# Varying a nanobody against phosphoribosyl-ATP pyrophosphatase

The target was phosphoribosyl-ATP pyrophosphatase from *Burkholderia pseudomallei*: MTQSTTEDTLLRLAAVIDSRKGGDPEQSYVSRLFHKGDDAILKKIGEEATEVVLAAKDVRQGGAPSALVGEVADLWFHCLVALSHFDLSPADVIAELERREGMSGIEEKALRKRREREENGG

The starting binder was a nanobody: QVQLQESGGGLVQAGGSLRLSCTTSGFDLELSVLSWFRQAPGEEREFVGRIIQVLRSTRYADSVKGRFTISRDNAKNTFYLQMNSLKTEDTAVYYCAARETAGKEVYWGQGTQVTVSS

Folding the sequences together gives this model.
């Protein structure tokens, strides 16, 4: 296991969450969410997303920034549960974001190729 | 059903050591915030320390830092407060507390008395 970084912490949390599939709903909140099924997990995501919006508006009006951080942590937590429920992980999300960065390179390549064609043909 | 029970309190001489245990049921200790608090007579309950195993996160009150350590044994559903270099001001009722990392409800034990004599 690599040393703790922000990315490593997120992956470690996701692995622990995933290991609670099929666990005892009386012994773990996460096992209970998996036991209840995807509607319960998705409902939590909606609730926490709303709390993030409310907390952000409160910060704008002088509220504690730490409250916003807390609501975002709750949202991320339940997103990790949702990913696990569908047999996915935060690595899949990172790979998607990396794919999008590569698409930007594709766009730059297409622009260069167009310029080359205009110079040679033109 | 969620339950927490402290044990291991008692009378100890200043400079001595004592280990408190909190036996739990209904908790996923790895995904929980595991805490100790204490309350001296006539005072508010005060934070002693906490750990969150999955986050490798620990925090202790300044008054106990370096002297007190929280640990856990997941197989026994128990977490501990190791108290070293005890002082008379550590005399209090000690409470264990736990909360699921993603939950907001804090569950409390009933408390165990620790008395440190000079």
């Amino acid at each position: 296991m690599t040393q703790s970084t922000t990315e490593d912490t997120l992956l470690r949390l996701a692995a622990v969450i995933d290991s609670r599939k099929g666990g005892d709903p009386e012994q773990s909140y996460v096992s209970r969410l998996f036991h209840k099924g995807d509607d319960a997990i998705l409902k939590k995501i909606g609730e926490e997303a709303t709390e993030v919006v409310l907390a952000a508006k409160d910060v704008r009006q002088g509220g504690a920034p730490s409250a916003l951080v807390g609501e975002v942590a709750d949202l991320w937590f339940h997103c990790l549960v949702a990913l696990s429920h569908f047999d996915l992980s935060p690595a899949d999300v990172i790979a998607e974001l990396e794919r999008r960065e590569g698409m930007s390179g594709i766009e730059e390549k297409a622009l260069r190729k167009r310029r080359e064609r205009e110079e040679n043909g033109g | 059903q969620v339950q927490l029970q402290e044990s291991g309190g008692g009378l100890v001489q200043a400079g001595g050591s004592l280990r408190l245990s909190c036996t739990t049921s209904g908790f996923d200790l790895e995904l929980s915030v595991l805490s100790w608090f204490r309350q001296a007579p006539g005072e508010e309950r005060e934070f002693v320390g906490r750990i969150i195993q999955v986050l490798r996160s620990t925090r202790y009150a300044d008054s106990v830092k370096g002297r007190f350590t929280i640990s856990r044994d997941n197989a026994k559903n128990t977490f501990y407060l190791q108290m070293n270099s005890l002082k008379t001001e550590d005399t209090a009722v000690y409470y264990c507390a736990a909360r699921e990392t993603a939950g907001k409800e804090v569950y409390w034990g009933q408390g165990t008395q620790v008395t440190v004599s000079s």

Residues are numbered sequentially along each chain, not by an antibody scheme. All structures and changes in binding came from computation rather than experiment.

The site included hydrophobic helix residues of the target (Leu13, Val16, Tyr29, Val30, Phe77), its basic Arg12 and Arg20, its acidic Glu48, Glu71 and Asp74, and a loop from Glu26 to Ser28. Of the nanobody's three binding loops, CDR1 lay against that target loop and Val16, CDR2 around Arg12, and CDR3 by Tyr29 and Phe77. Each mutant was built on the best design so far and compared with it.

## 1. G26S

Gly26 in CDR1, which only brushed the target's Glu26 and Gln27, became serine. Predicted binding stayed about the same, and glycine was retained. The serine formed a hydrogen bond to the backbone of target Glu26, but such a bond may merely replace one to water.

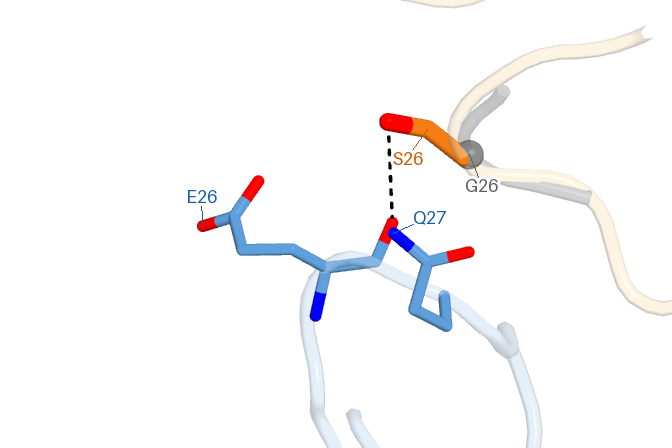
G26S, with the old residue in gray, the new side chain in orange and target Glu26 and Gln27 in blue. Each close-up shows one of several predicted models, with close polar atoms joined by dashes; some don't hold up in repeat predictions, and the text doesn't count them.

## 2. R56Y

Tyrosine replaced Arg56 in CDR2, which rested against the target's Arg12 despite their shared positive charge. The mutation was predicted to leave binding essentially unchanged and was set aside. Tyrosine kept the contact without the charge, suggesting that the repulsion had cost little.

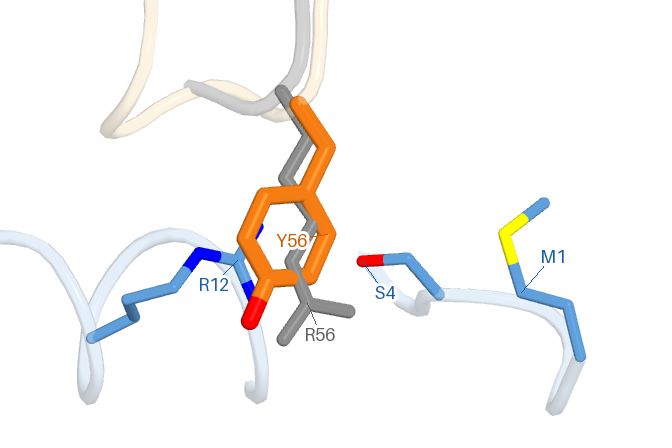
R56Y with target Met1, Ser4 and Arg12.

## 3. G103Q

Gly103 in CDR3 had no lasting contact with the target and was changed to glutamine. This was predicted to boost binding, and the mutant became the best design so far.

Gln103 lay against target Tyr29 and hydrogen-bonded to it. Nearby, the binder's Glu100 gained a hydrogen bond to the Tyr29 backbone, its Ala102 shifted from Tyr29 to target Asp74, and its Lys104 formed a salt bridge with Asp74. The benefit probably came from both the added side chain and the resettled loop.

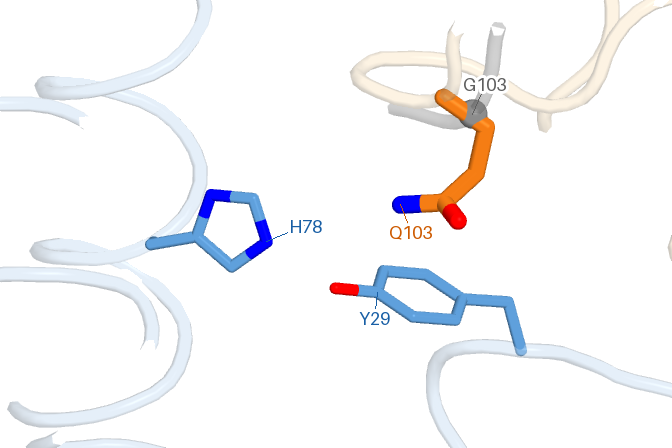
G103Q with target Tyr29 and His78.

## 4. E30L

Glu30 in CDR1 touched target Val16 and formed a salt bridge with target Arg20. Swapping it for leucine made little difference to predicted binding, so glutamate stayed. Leucine kept the Val16 contact but lost the bridge, a loss that its greater hydrophobicity may have offset.

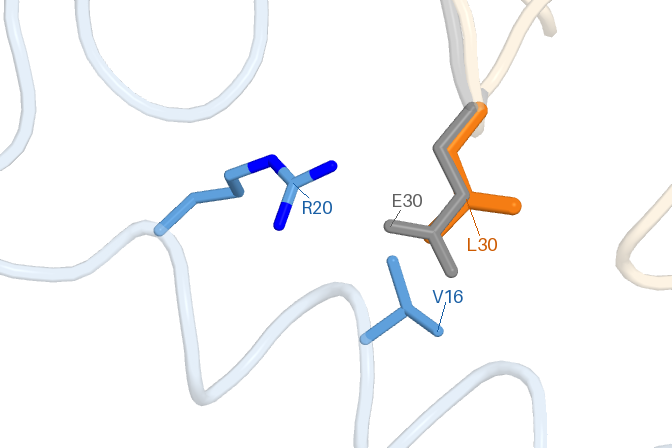
E30L with target Val16 and Arg20.

## 5. Q103Y

The binder's new Gln103, which touched and hydrogen-bonded to target Tyr29, was mutated to tyrosine. Binding was predicted to hold steady, and glutamine remained. Tyr103 leaned on Tyr29 without the hydrogen bond, suggesting that covering the ring mattered more than bonding to it.

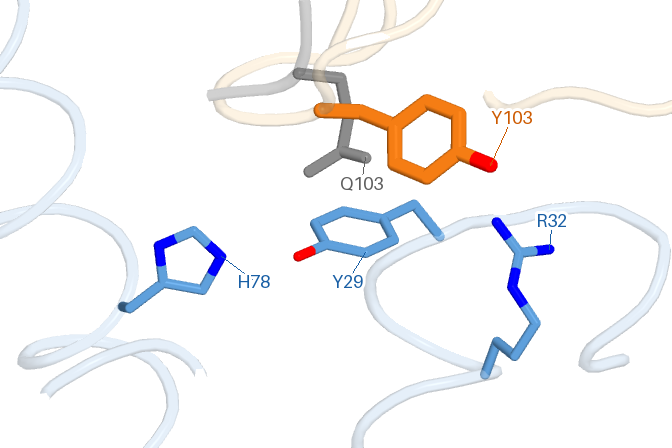
Q103Y with target Tyr29, Arg32 and His78.

## 6. A102Y

Ala102 in CDR3, which sat against target Asp74 and Phe77, was enlarged to tyrosine. The mutation was predicted to diminish binding and was dropped.

Tyr102 retained only the Phe77 contact. The binder also lost the packing of Thr101 against target Phe77 and of Val54 against target Arg12, along with Glu100's hydrogen bond to target Tyr29. The ring was probably too bulky to fit without displacing its neighbors.

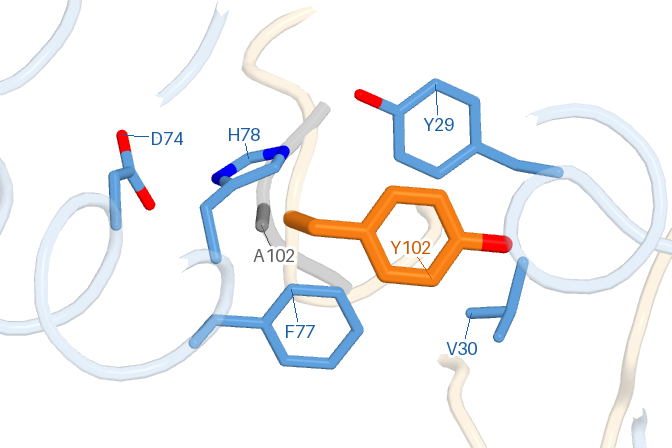
A102Y with target Tyr29, Val30, Asp74, Phe77 and His78.

## 7. A102G

The same Ala102, still against target Asp74 and Phe77, was trimmed to glycine. A boost in binding was predicted, and A102G joined G103Q in the best design so far.

Gly102 only grazed target Tyr29, Glu48, Asp74, Phe77 and His78. The binder's Gln103 lost its hydrogen bond to Tyr29, but its Lys104 gained a salt bridge with Glu48. A smaller, more flexible residue may have let the loop bring that lysine closer to the target's acidic groups.

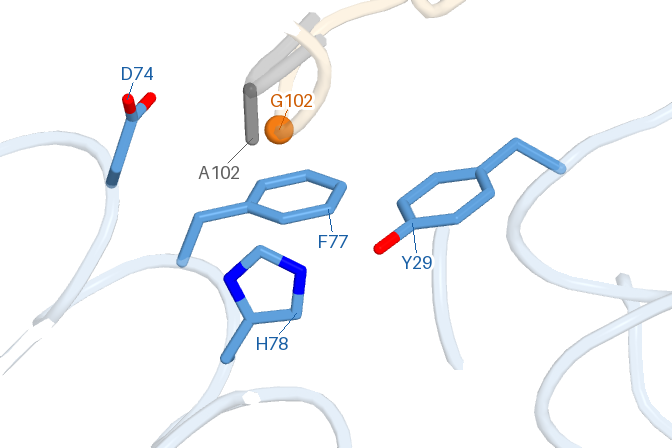
A102G with target Tyr29, Asp74, Phe77 and His78.

## 8. G26K

Lysine took the place of the binder's Gly26, which lightly touched target Glu26 and Gln27. No appreciable change in binding was predicted, and the mutation was not kept.

Lys26 lay against both residues and formed a salt bridge with target Asp24. The binder's Asn77 and Phe27 backbone gained hydrogen bonds to Gln27, and its Leu31 reached target Arg20, while its Val54 stopped packing against target Arg12. The added contacts suggested a gain that did not appear, so they did not explain the result.

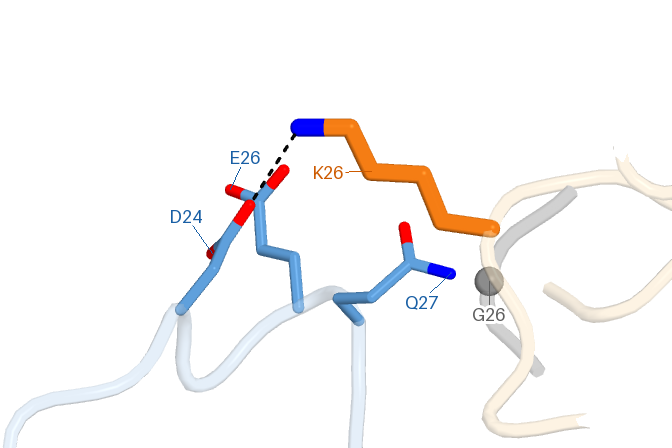
G26K with target Asp24, Glu26 and Gln27.

## 9. L55H

Leu55 in CDR2, in only glancing contact with target Thr9 and Arg12, became histidine. Predicted binding diminished, so leucine stayed. Histidine made fuller contact with Thr9, which did not account for the loss. Leucine's shape or hydrophobicity may have helped to support the loop.

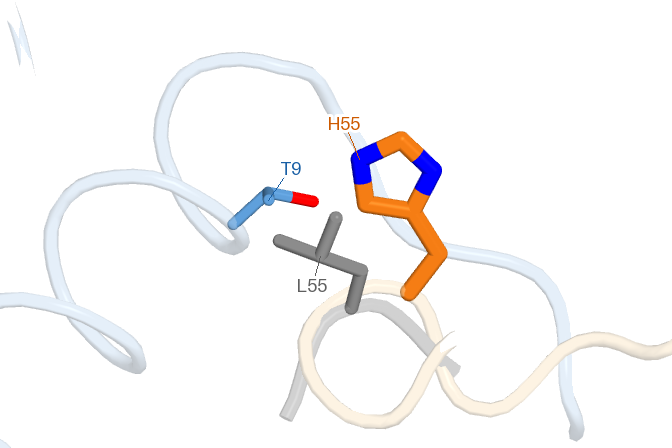
L55H with target Thr9.

## 10. G102K

The binder's Gly102, which skimmed the target around Tyr29, Asp74 and Phe77, was replaced with lysine. This was predicted to diminish binding, and glycine was retained.

Lys102 pressed against target Tyr29, Asp74, Phe77 and His78 and formed a salt bridge with Asp74. However, the binder's Lys104 lost its bridges to target Glu48, Glu71 and Asp74. As with tyrosine, a large side chain here seemed to make its contacts at its neighbors' expense.

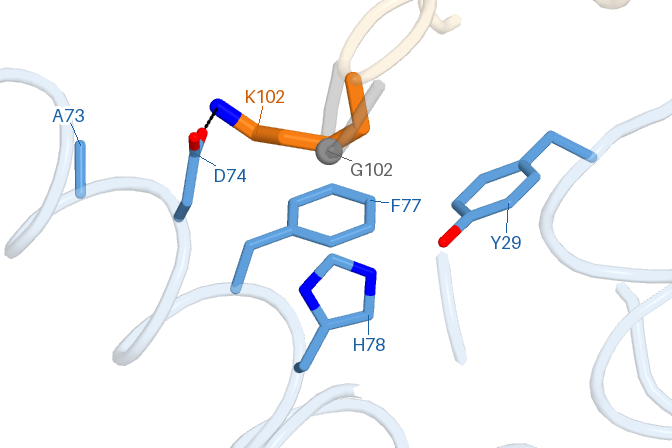
G102K with target Tyr29, Ala73, Asp74, Phe77 and His78.

## 11. L31G

Leu31 in CDR1, nestled against target Val16 and Val30, was reduced to glycine. The mutation was predicted to diminish binding sharply and was discarded. The mutant could not be placed reliably on the target, so its contacts were unknown. Removing the side chain probably took away a hydrophobic anchor.

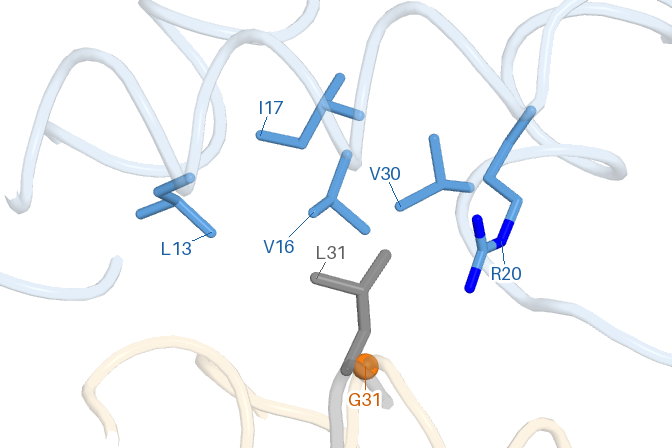
L31G laid onto the earlier design's pose, with target Leu13, Val16, Ile17, Arg20 and Val30.

## 12. L31V

The binder's Leu31, on target Val16 and Val30, was next shortened to valine. Again predicted binding was greatly diminished, and leucine remained. Val31 touched target Phe77 instead of the two valines. Hydrophobicity alone was apparently not enough, and the position seemed to need leucine's reach and shape.

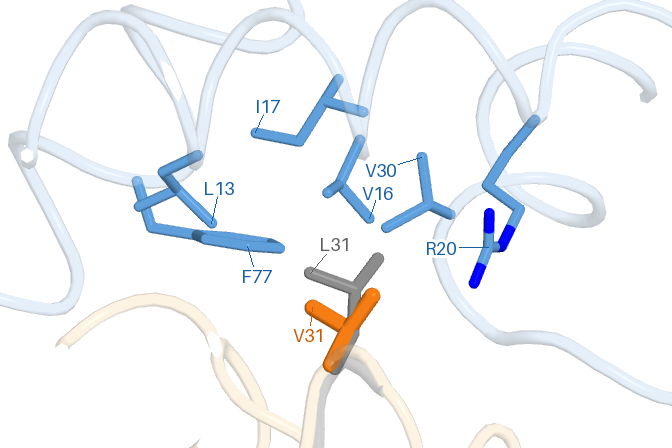
L31V with target Leu13, Val16, Val30 and Phe77 among the residues shown.

## 13. T101L

Thr101 in CDR3, which rested on target Phe77, was mutated to leucine. The change was predicted to boost binding and was carried forward with A102G and G103Q. Leu101 had the same partner, so the likely gain lay in the quality of the contact: a larger, wholly nonpolar side chain can cover an aromatic ring without burying a hydroxyl group.

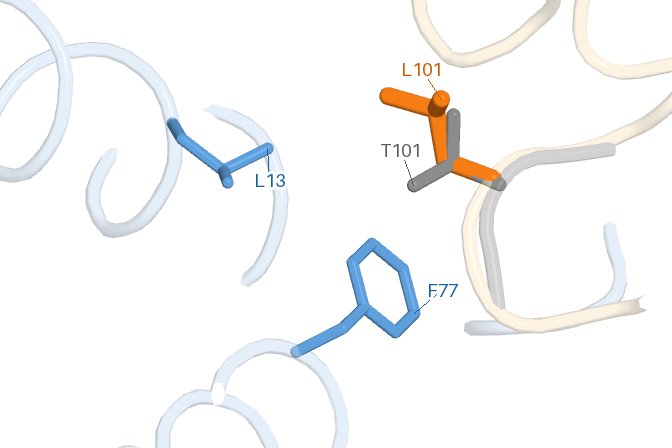
T101L with target Leu13 and Phe77.

## 14. L55D

Aspartate replaced the binder's Leu55, which just reached target Thr9 and Arg12. Diminished binding was predicted, and the mutant was set aside. Asp55 settled against Thr9, while the binder's Arg56 lost contact with Arg12. Since histidine had also fared worse, the position seemed to prefer a nonpolar residue.

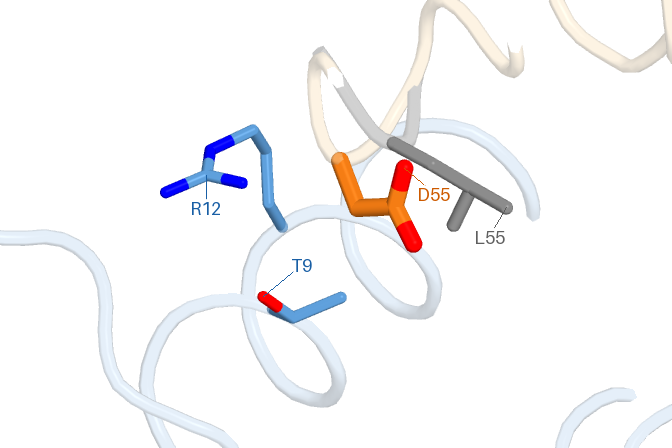
L55D with target Thr9 and Arg12.

## 15. E30D

The binder's Glu30, touching target Val16 and paired with target Arg20, was shortened to aspartate. Predicted binding scarcely moved, and glutamate stayed. Asp30 kept the salt bridge and gave up Val16, the reverse of E30L. Either contact could apparently be spared while the other remained.

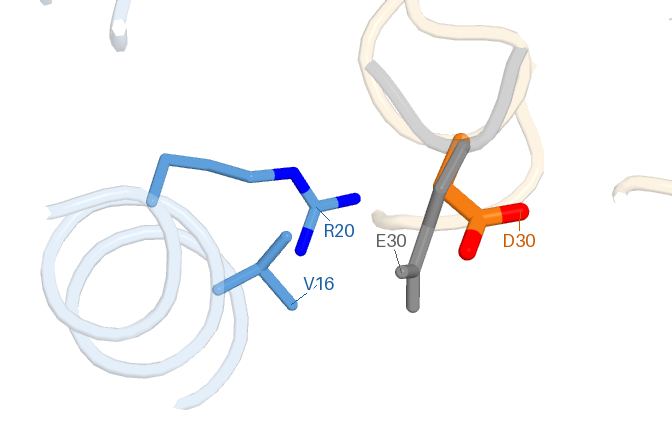
E30D with target Val16 and Arg20.

## 16. E100S

Glu100 in CDR3 lay against target Tyr29 and hydrogen-bonded to its backbone. Its mutation to serine was predicted to be roughly neutral for binding and was not adopted. Ser100 hardly reached Tyr29, while the backbone of the binder's Gly26 gained a hydrogen bond to target Gln27. That bond may have compensated, or the glutamate's contacts may have been worth little.

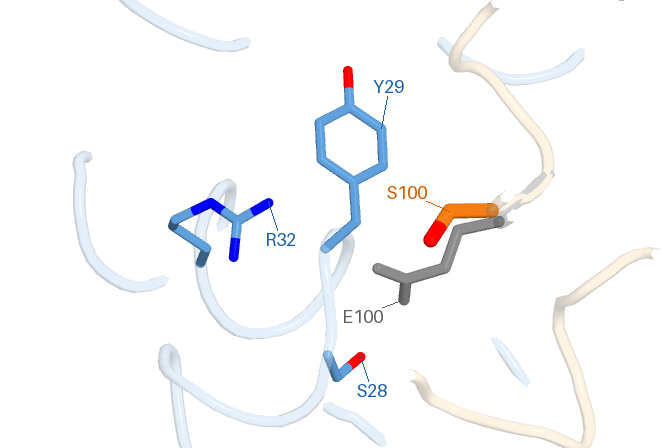
E100S with target Ser28, Tyr29 and Arg32.

## 17. T58L

Thr58 in CDR2, which made no consistent contact with the target, became leucine. The prediction showed similar binding, so threonine was kept. Leucine found no stable partner either, and its added hydrophobic surface presumably had nothing to cover.

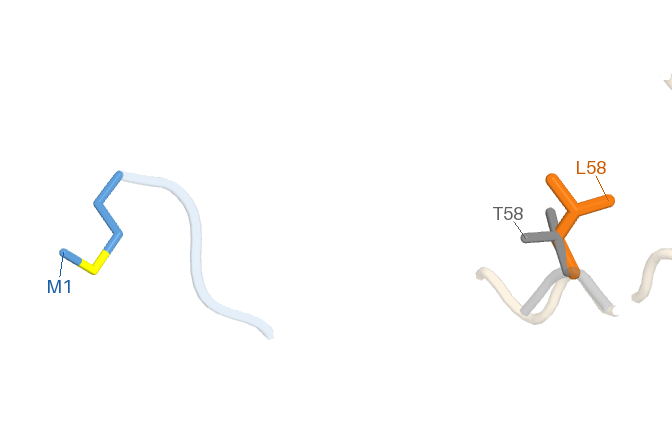
T58L with target Met1.

## 18. Q103M

Methionine replaced the binder's Gln103, which by now touched target Tyr29 without a hydrogen bond. Binding was predicted to stay level, and glutamine remained. Met103 also lay on Tyr29, supporting the idea that several sizable side chains could serve here.

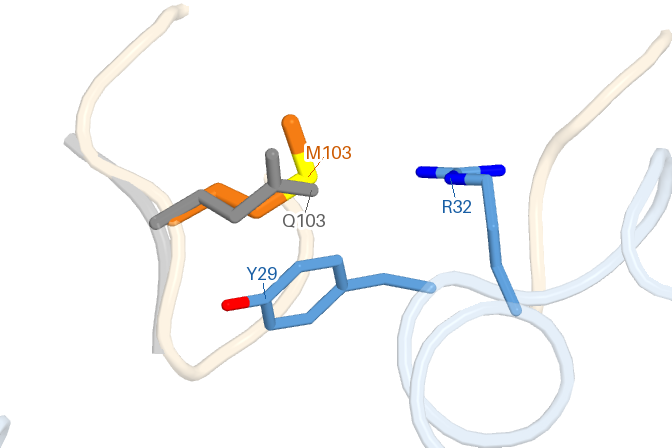
Q103M with target Tyr29 and Arg32.

## 19. E100M

The binder's Glu100, resting on target Tyr29 and bonded to its backbone, was changed to methionine. This left predicted binding much as it was, and the mutation was not kept. Met100 only brushed target Tyr29 and Arg32. Together with E100S, this suggested that the glutamate's contacts were dispensable.

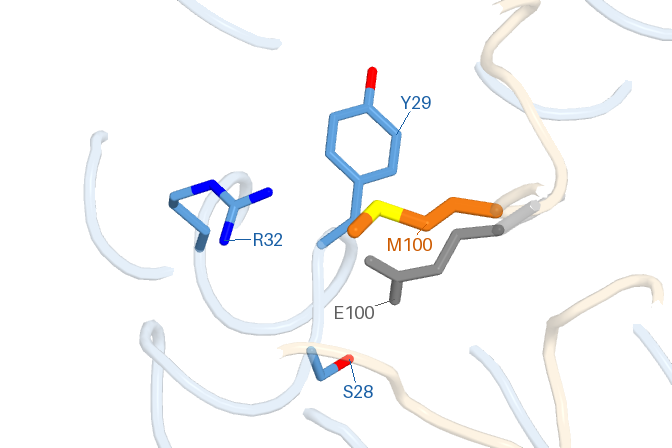
E100M with target Ser28, Tyr29 and Arg32.

## The resulting design

The best design overall carried T101L, A102G and G103Q: QVQLQESGGGLVQAGGSLRLSCTTSGFDLELSVLSWFRQAPGEEREFVGRIIQVLRSTRYADSVKGRFTISRDNAKNTFYLQMNSLKTEDTAVYYCAARELGQKEVYWGQGTQVTVSS

Together, these adjacent CDR3 mutations were predicted to boost binding greatly over the starting nanobody, and the interface was modelled with confidence.

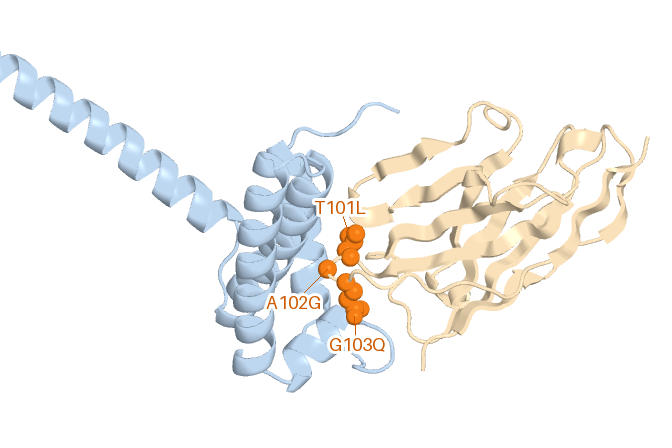
The final complex, with the target in pale blue, the binder in pale orange and the side chains that differ from the start as orange spheres.

## What this target wants from a binder

The predictions favored well-fitted hydrophobic contacts, with the binder's Leu31 on target Val16 and Val30 and its Leu101 on target Phe77. Further along CDR3, they favored glycine at 102 and a side chain at 103 able to cover target Tyr29, whether glutamine, tyrosine or methionine.

In the final model, the binder's Lys104 paired with target Glu48, Glu71 and Asp74, its Asp28 engaged target Arg20, Gln27 and Ser28, and its Val54 lay on target Arg12, Leu13 and Val16. These contacts suggested a basic, an acidic and a hydrophobic residue, respectively, although none of the three was mutated.

The substitutions tried at binder positions 26, 30, 56, 58 and 100 made little predicted difference, even when they added hydrogen bonds or a salt bridge. The predictions argued against shortening Leu31, putting a polar residue in place of Leu55, or crowding position 102 with a large side chain.